Q: A phenylalanine sits in a loop amid the many acidic residues of this site, on a DUF362 domain-containing protein from Flavobacteriales. The binder is a helical minibinder of 82 residues.

Target sequence: MKVYTEFINDESLIFRTRTLLQFGDSWDLIGSIVMKNPGSAKPGKGIDNVIAEKLSKYYNEKINSECWFVSDGDPTMRDILPIFNGNYVNKNFKLDGVIQIFNLYNICSPNVDFAHKKGNETQSPFLLPDVDAMILDFKKKPVYIGFGDFYTNKKSKNIAFLKNSAVKIFEFVKKSAFDYLEDDFLIDEQYYHKNHFYHPQFLNKPSKREKYLPTLEKFANFYEEN

Starting binder: SEDAEELIRLARRITRIALIDIYSPVSKRSTPEAEAWRAEARGFLPRIAALRASDDPREALEQARVLYREFDAVVDRFKASR

How are its variants judged?

A: Each is built on the running best and compared with it. All structures and outcomes are computed rather than measured, so every verdict on binding is a prediction drawn from a modeled interface.

Q: What does the first step, Glu5 to Asp in the binder's first helix, do?

A: Predicted affinity is about the same, so the starting design stays. Both side chains rest against target Leu136, a contact that survives the shortening.

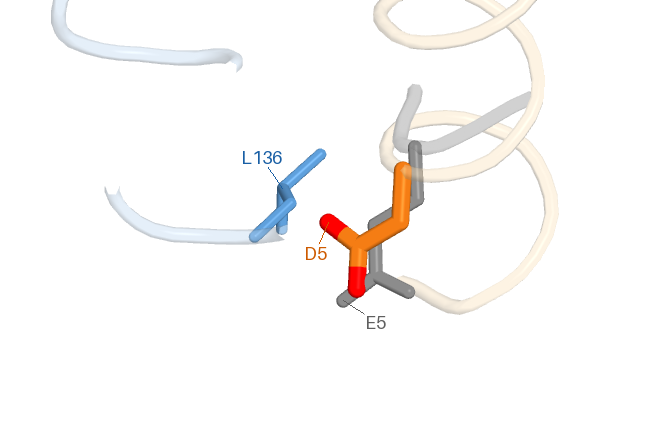
Glu5 to Asp beside target Leu136, with the old side chain gray, the new one orange and the target's residues blue. The close-ups each come from a single predicted structure, whose polar contacts are dashed; the text follows the consensus of the predictions, so the two can differ.

Q: What about Arg16 to Thr with Leu19 to Trp, along the same helix?

A: The pair is disfavored by the calculation. Arg16 forms a salt bridge with target Glu6 and lies against target Arg18, whereas threonine only grazes target Phe126. Trp19 keeps leucine's contacts with target Pro125 and Phe126 and adds a hydrogen bond to target Asp10, but the binder shifts position. The lost bridge may outweigh the new bond.

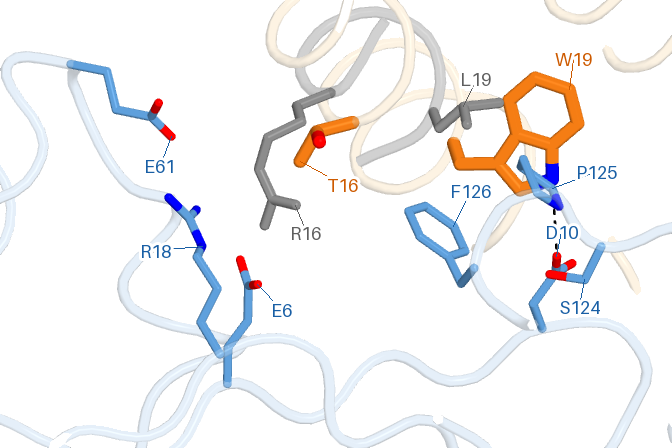
Arg16 to Thr and Leu19 to Trp, with target Glu6, Asp10, Arg18, Pro125 and Phe126.

Q: And Glu5 to Arg with Arg13 to Val?

A: This variant scores below the running best. Arg5 still meets target Leu136, and Val13 settles against target Glu61, where arginine only brushes target Asn60 and Glu61. These contacts do not explain the decline.

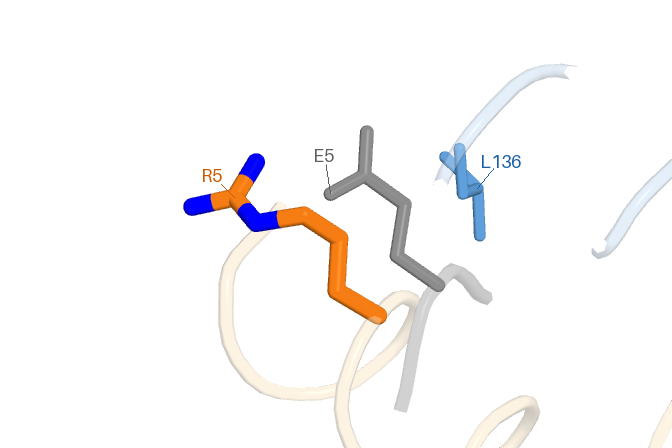
Glu5 to Arg beside target Leu136.

Q: How does Ile20 to Val fare?

A: It scores about level and is not kept. Valine still touches the target's Ile8 but no longer reaches its Asn64 or Phe126, so those two contacts seem to add little here.

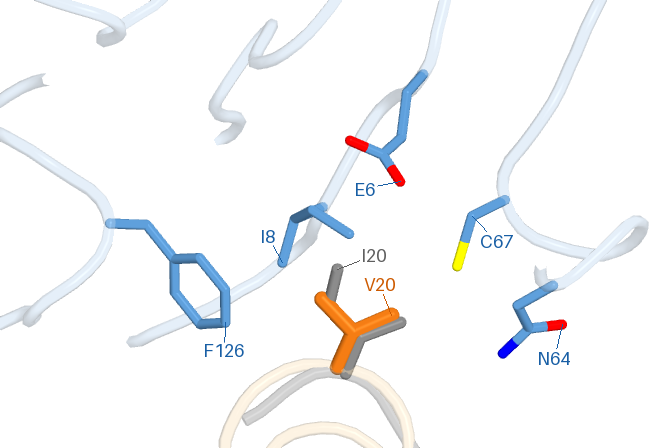
Ile20 to Val, with target Ile8, Asn64 and Phe126.

Q: What happens with Ser24 to Leu, in the loop after the first helix?

A: Predicted affinity increases greatly, making this the running best. Serine hardly reaches target Ile8 and Asn9, while leucine nestles against target Ile8, Asp10 and Phe126. The larger nonpolar side chain probably buries a hydrophobic patch that serine leaves exposed.

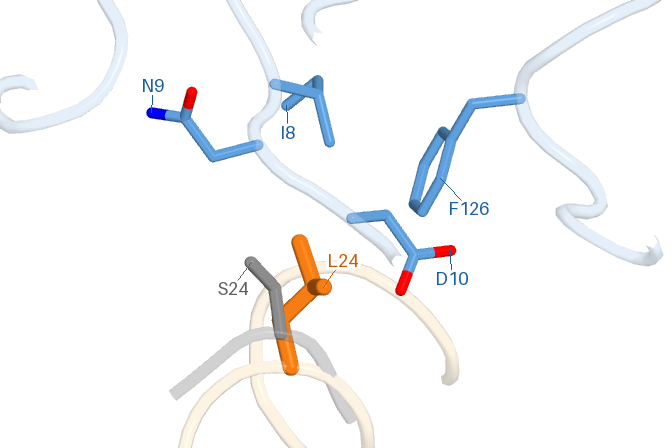
Ser24 to Leu, with target Ile8, Asn9, Asp10 and Phe126.

Q: What of binder Ile8 to Ser, Asp21 to Val and Leu24 to Ala together?

A: The predicted effect is strongly negative. Beforehand, binder Ile8 sits against target Asp132, Ala133 and Leu136, Asp21 grazes target Asn64, and Leu24 covers its patch. The variant cannot be placed reliably on the target, so its contacts are unknown. Shrinking two hydrophobic anchors at once is a plausible cause.

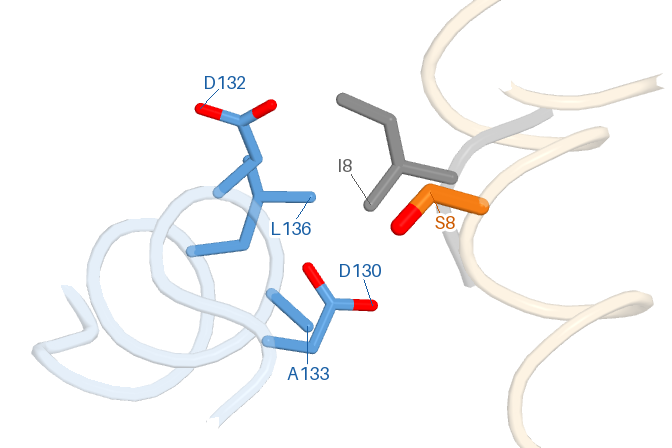
Binder Ile8 to Ser, with target Asp132, Ala133 and Leu136.

Q: And Glu5 to Asp with Phe71 to Leu, in the third helix?

A: The pair outperforms the running best in silico and is carried forward. Asp5 stays on target Leu136, and neither residue at 71 has a lasting target contact. Elsewhere, binder Arg16 loses a salt bridge to target Glu61, and binder Lys79 nears the like-charged target Lys62. None of this explains the gain. Asp5 alone is neutral in the starting design, which hints at position 71, but that substitution is never tested separately.

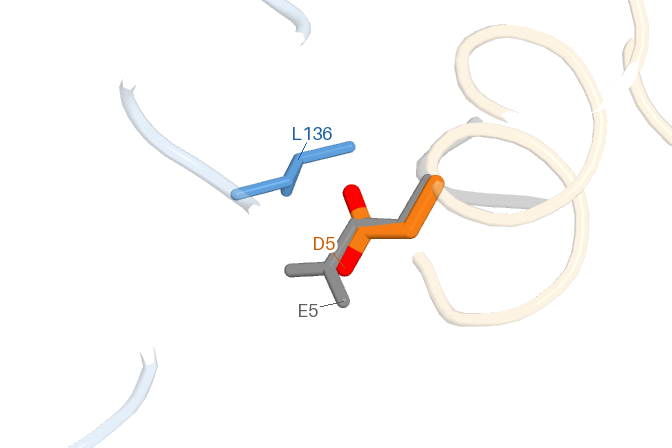
Glu5 to Asp beside target Leu136.

Q: What does Arg16 to Lys with Leu19 to Trp give?

A: Predicted affinity decreases. Lysine keeps the bridge to target Glu6 but stops lying against target Arg18, while remaining near its positive charge. Trp19 again adds a hydrogen bond to target Asp10, yet binder Leu24 loses target Phe126. The bulky ring may disturb that neighboring contact, though either substitution could be responsible.

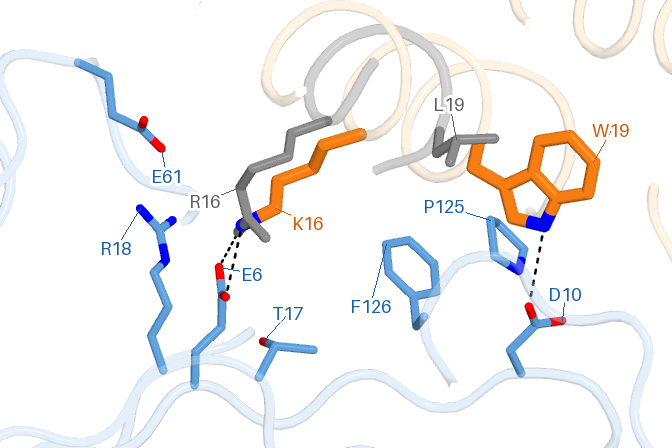
Arg16 to Lys and Leu19 to Trp, with target Glu6, Asp10, Arg18, Pro125 and Phe126.

Q: How about Arg38 to Lys, in the second helix?

A: The prediction hardly moves, and the running best stands. Neither side chain steadily engages the target, and the charge is conserved.

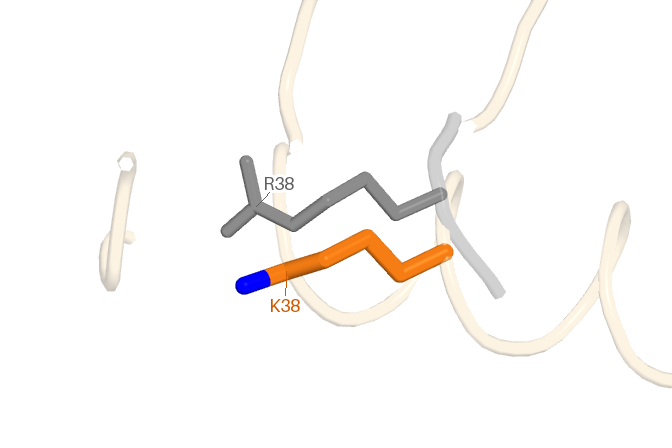
Arg38 to Lys, with no target residue near enough to draw.

Q: And Asp21 to Gly?

A: This step is roughly neutral and is not adopted. Aspartate only skims target Asn64 and glycine has no stable contact, so there seems little to lose.

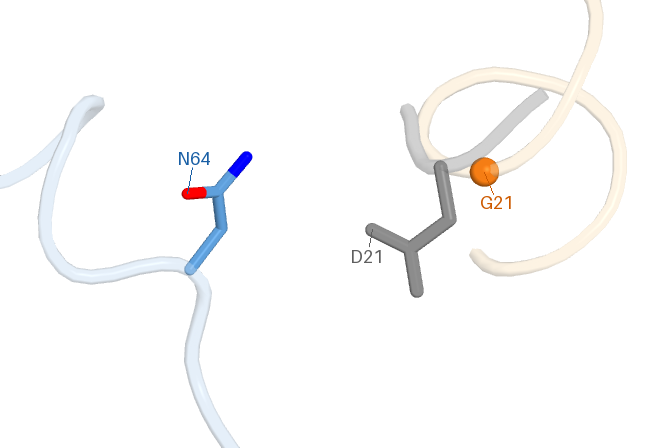
Asp21 to Gly near target Asn64.

Q: What follows from binder Ile8 to Met, Arg16 to Tyr and Leu19 to Met?

A: The trio scores far below the running best. Met8 retains target Leu136 but loses target Asp132 and Ala133. Tyr16 leans on target Arg18 without bridging to target Glu6, while Met19 preserves leucine's contacts. The losses at 8 and 16 are the likelier causes.

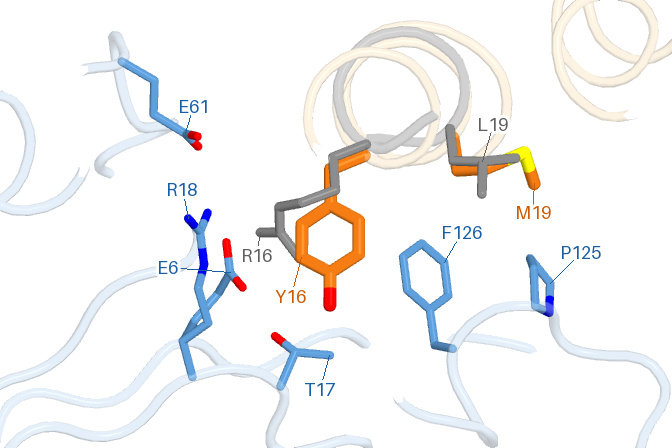
Arg16 to Tyr and Leu19 to Met, with target Glu6, Arg18, Pro125 and Phe126.

Q: What about Arg52 to Gly, in the second helix?

A: The predicted effect is negative. Arginine forms salt bridges with target Asp130 and Asp132, and glycine offers that acidic pair nothing. Glycine may also make the helix less stable.

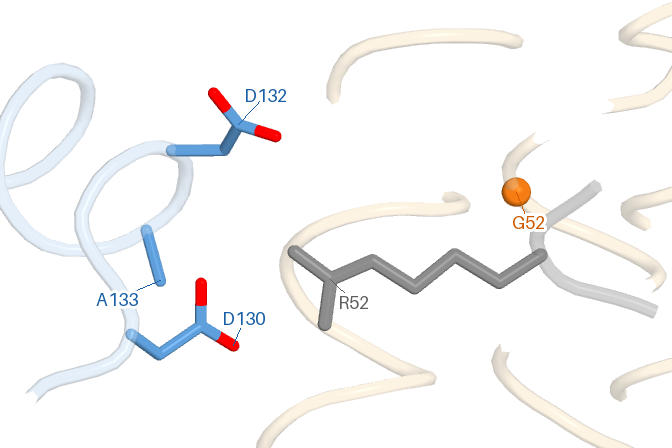
Arg52 to Gly, with target Asp130 and Asp132.

Q: And binder Ile8 to Arg, Ile20 to Val and Arg52 to Leu?

A: The calculation strongly disfavors them. Arg8 keeps isoleucine's contacts and takes over the bridges to target Asp130 and Asp132 that Leu52 gives up. Val20 trades target Ile8 and Phe126 for target Asn64, and binder Arg9 leaves target Leu136. The relocated bridges apparently cannot make up for the other changes.

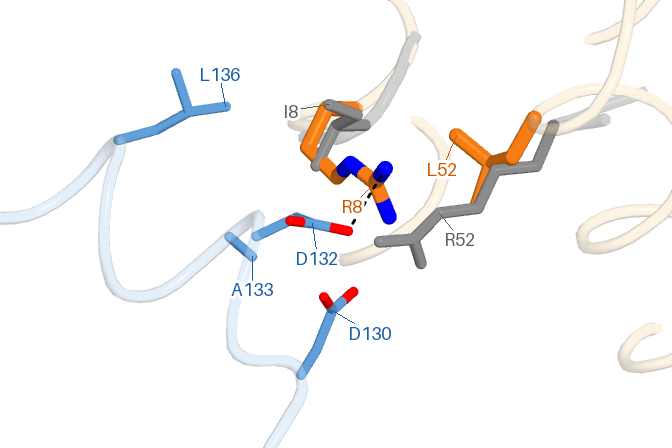
Binder Ile8 to Arg and Arg52 to Leu, with target Asp130, Asp132, Ala133 and Leu136.

Q: What does Arg16 to Tyr do alone?

A: It underperforms in silico. Tyrosine still lies against target Arg18 and removes the meeting of like charges, but forfeits the salt bridge to target Glu6. That bridge appears to be worth more than the repulsion costs.

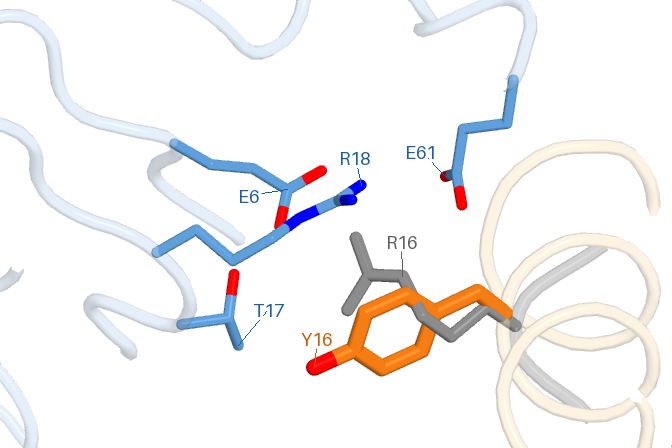
Arg16 to Tyr, with target Glu6 and Arg18.

Q: How do Arg9 to Gln, Ser27 to Lys and Ala49 to Gln fare?

A: They are favored by the calculation, and all three join the running best. Gln9 keeps the contact with target Leu136 and adds a hydrogen bond to target Asp137. In the loop, where serine has no steady partner, Lys27 bridges to target Asp10 and Glu11. Position 49, in the second helix, stays out of the interface. Binder Asp21 also gains a hydrogen bond to target Asn64, while binder Arg16 stops resting on target Arg18. The new pairings with acidic residues plausibly help, but no single substitution can be credited.

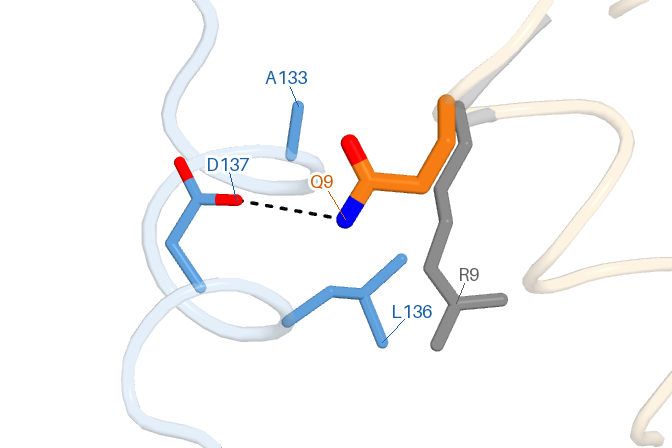
Arg9 to Gln, with target Ala133, Leu136 and Asp137.

Q: And Asp5 to Tyr with Arg16 to His?

A: Predicted affinity decreases, so neither is kept. Tyr5 stays on target Leu136 and adds a hydrogen bond to target Lys139. His16 replaces the salt bridge with hydrogen bonds to target Glu6 and Arg18. Histidine, being mostly uncharged, may be a poorer partner for glutamate, although tyrosine could also play a part.

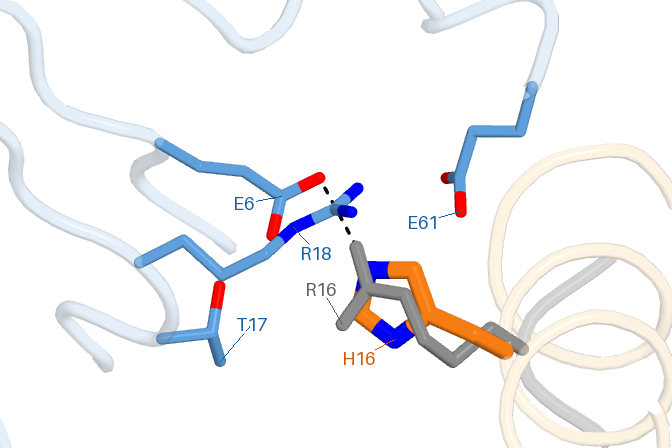
Arg16 to His, with target Glu6 and Arg18.

Q: Which design is best overall?

A: The one combining Glu5 to Asp, Arg9 to Gln, Ser24 to Leu, Ser27 to Lys, Ala49 to Gln and Phe71 to Leu. It scores far above the start, and its interface is predicted with confidence.

Final binder: SEDADELIQLARRITRIALIDIYLPVKKRSTPEAEAWRAEARGFLPRIQALRASDDPREALEQARVLYRELDAVVDRFKASR

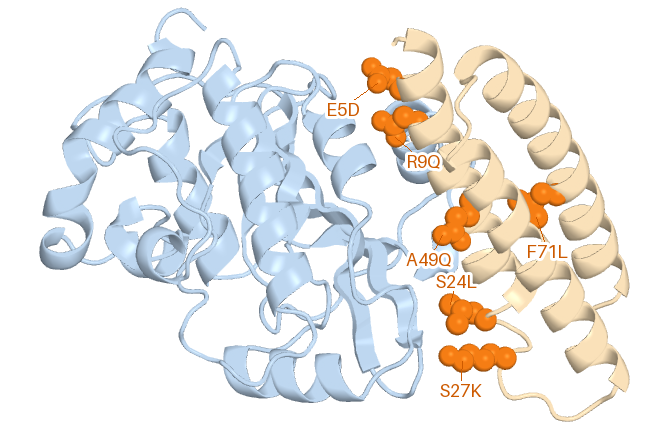
The whole final complex, with the target pale blue, the binder pale orange and side chains that differ from the start as orange spheres.

Q: What does this target want from a binder?

A: The predictions favor two hydrophobic contact areas flanked by positive charge. Binder Leu19, Ile20 and Leu24 cover the area around target Phe126, with leucine at 24 the clearest single gain, and binder Ile8 fits against target Ala133 and Leu136. Around these, the predictions favor arginine at 16 for target Glu6 and at 52 for target Asp130. Binder Lys27 pairs with target Asp10 and Glu11, and binder Gln9 and Arg12 with target Asp137, though their individual worth is untested.

They argue against replacing Arg16 or Arg52, since every variant that does so scores lower. Serine, methionine or arginine at binder position 8, tryptophan at 19 and alanine at 24 also look risky, though each appears only in combination. Extra hydrogen bonds do not seem to repay a lost salt bridge or disturbed hydrophobic packing.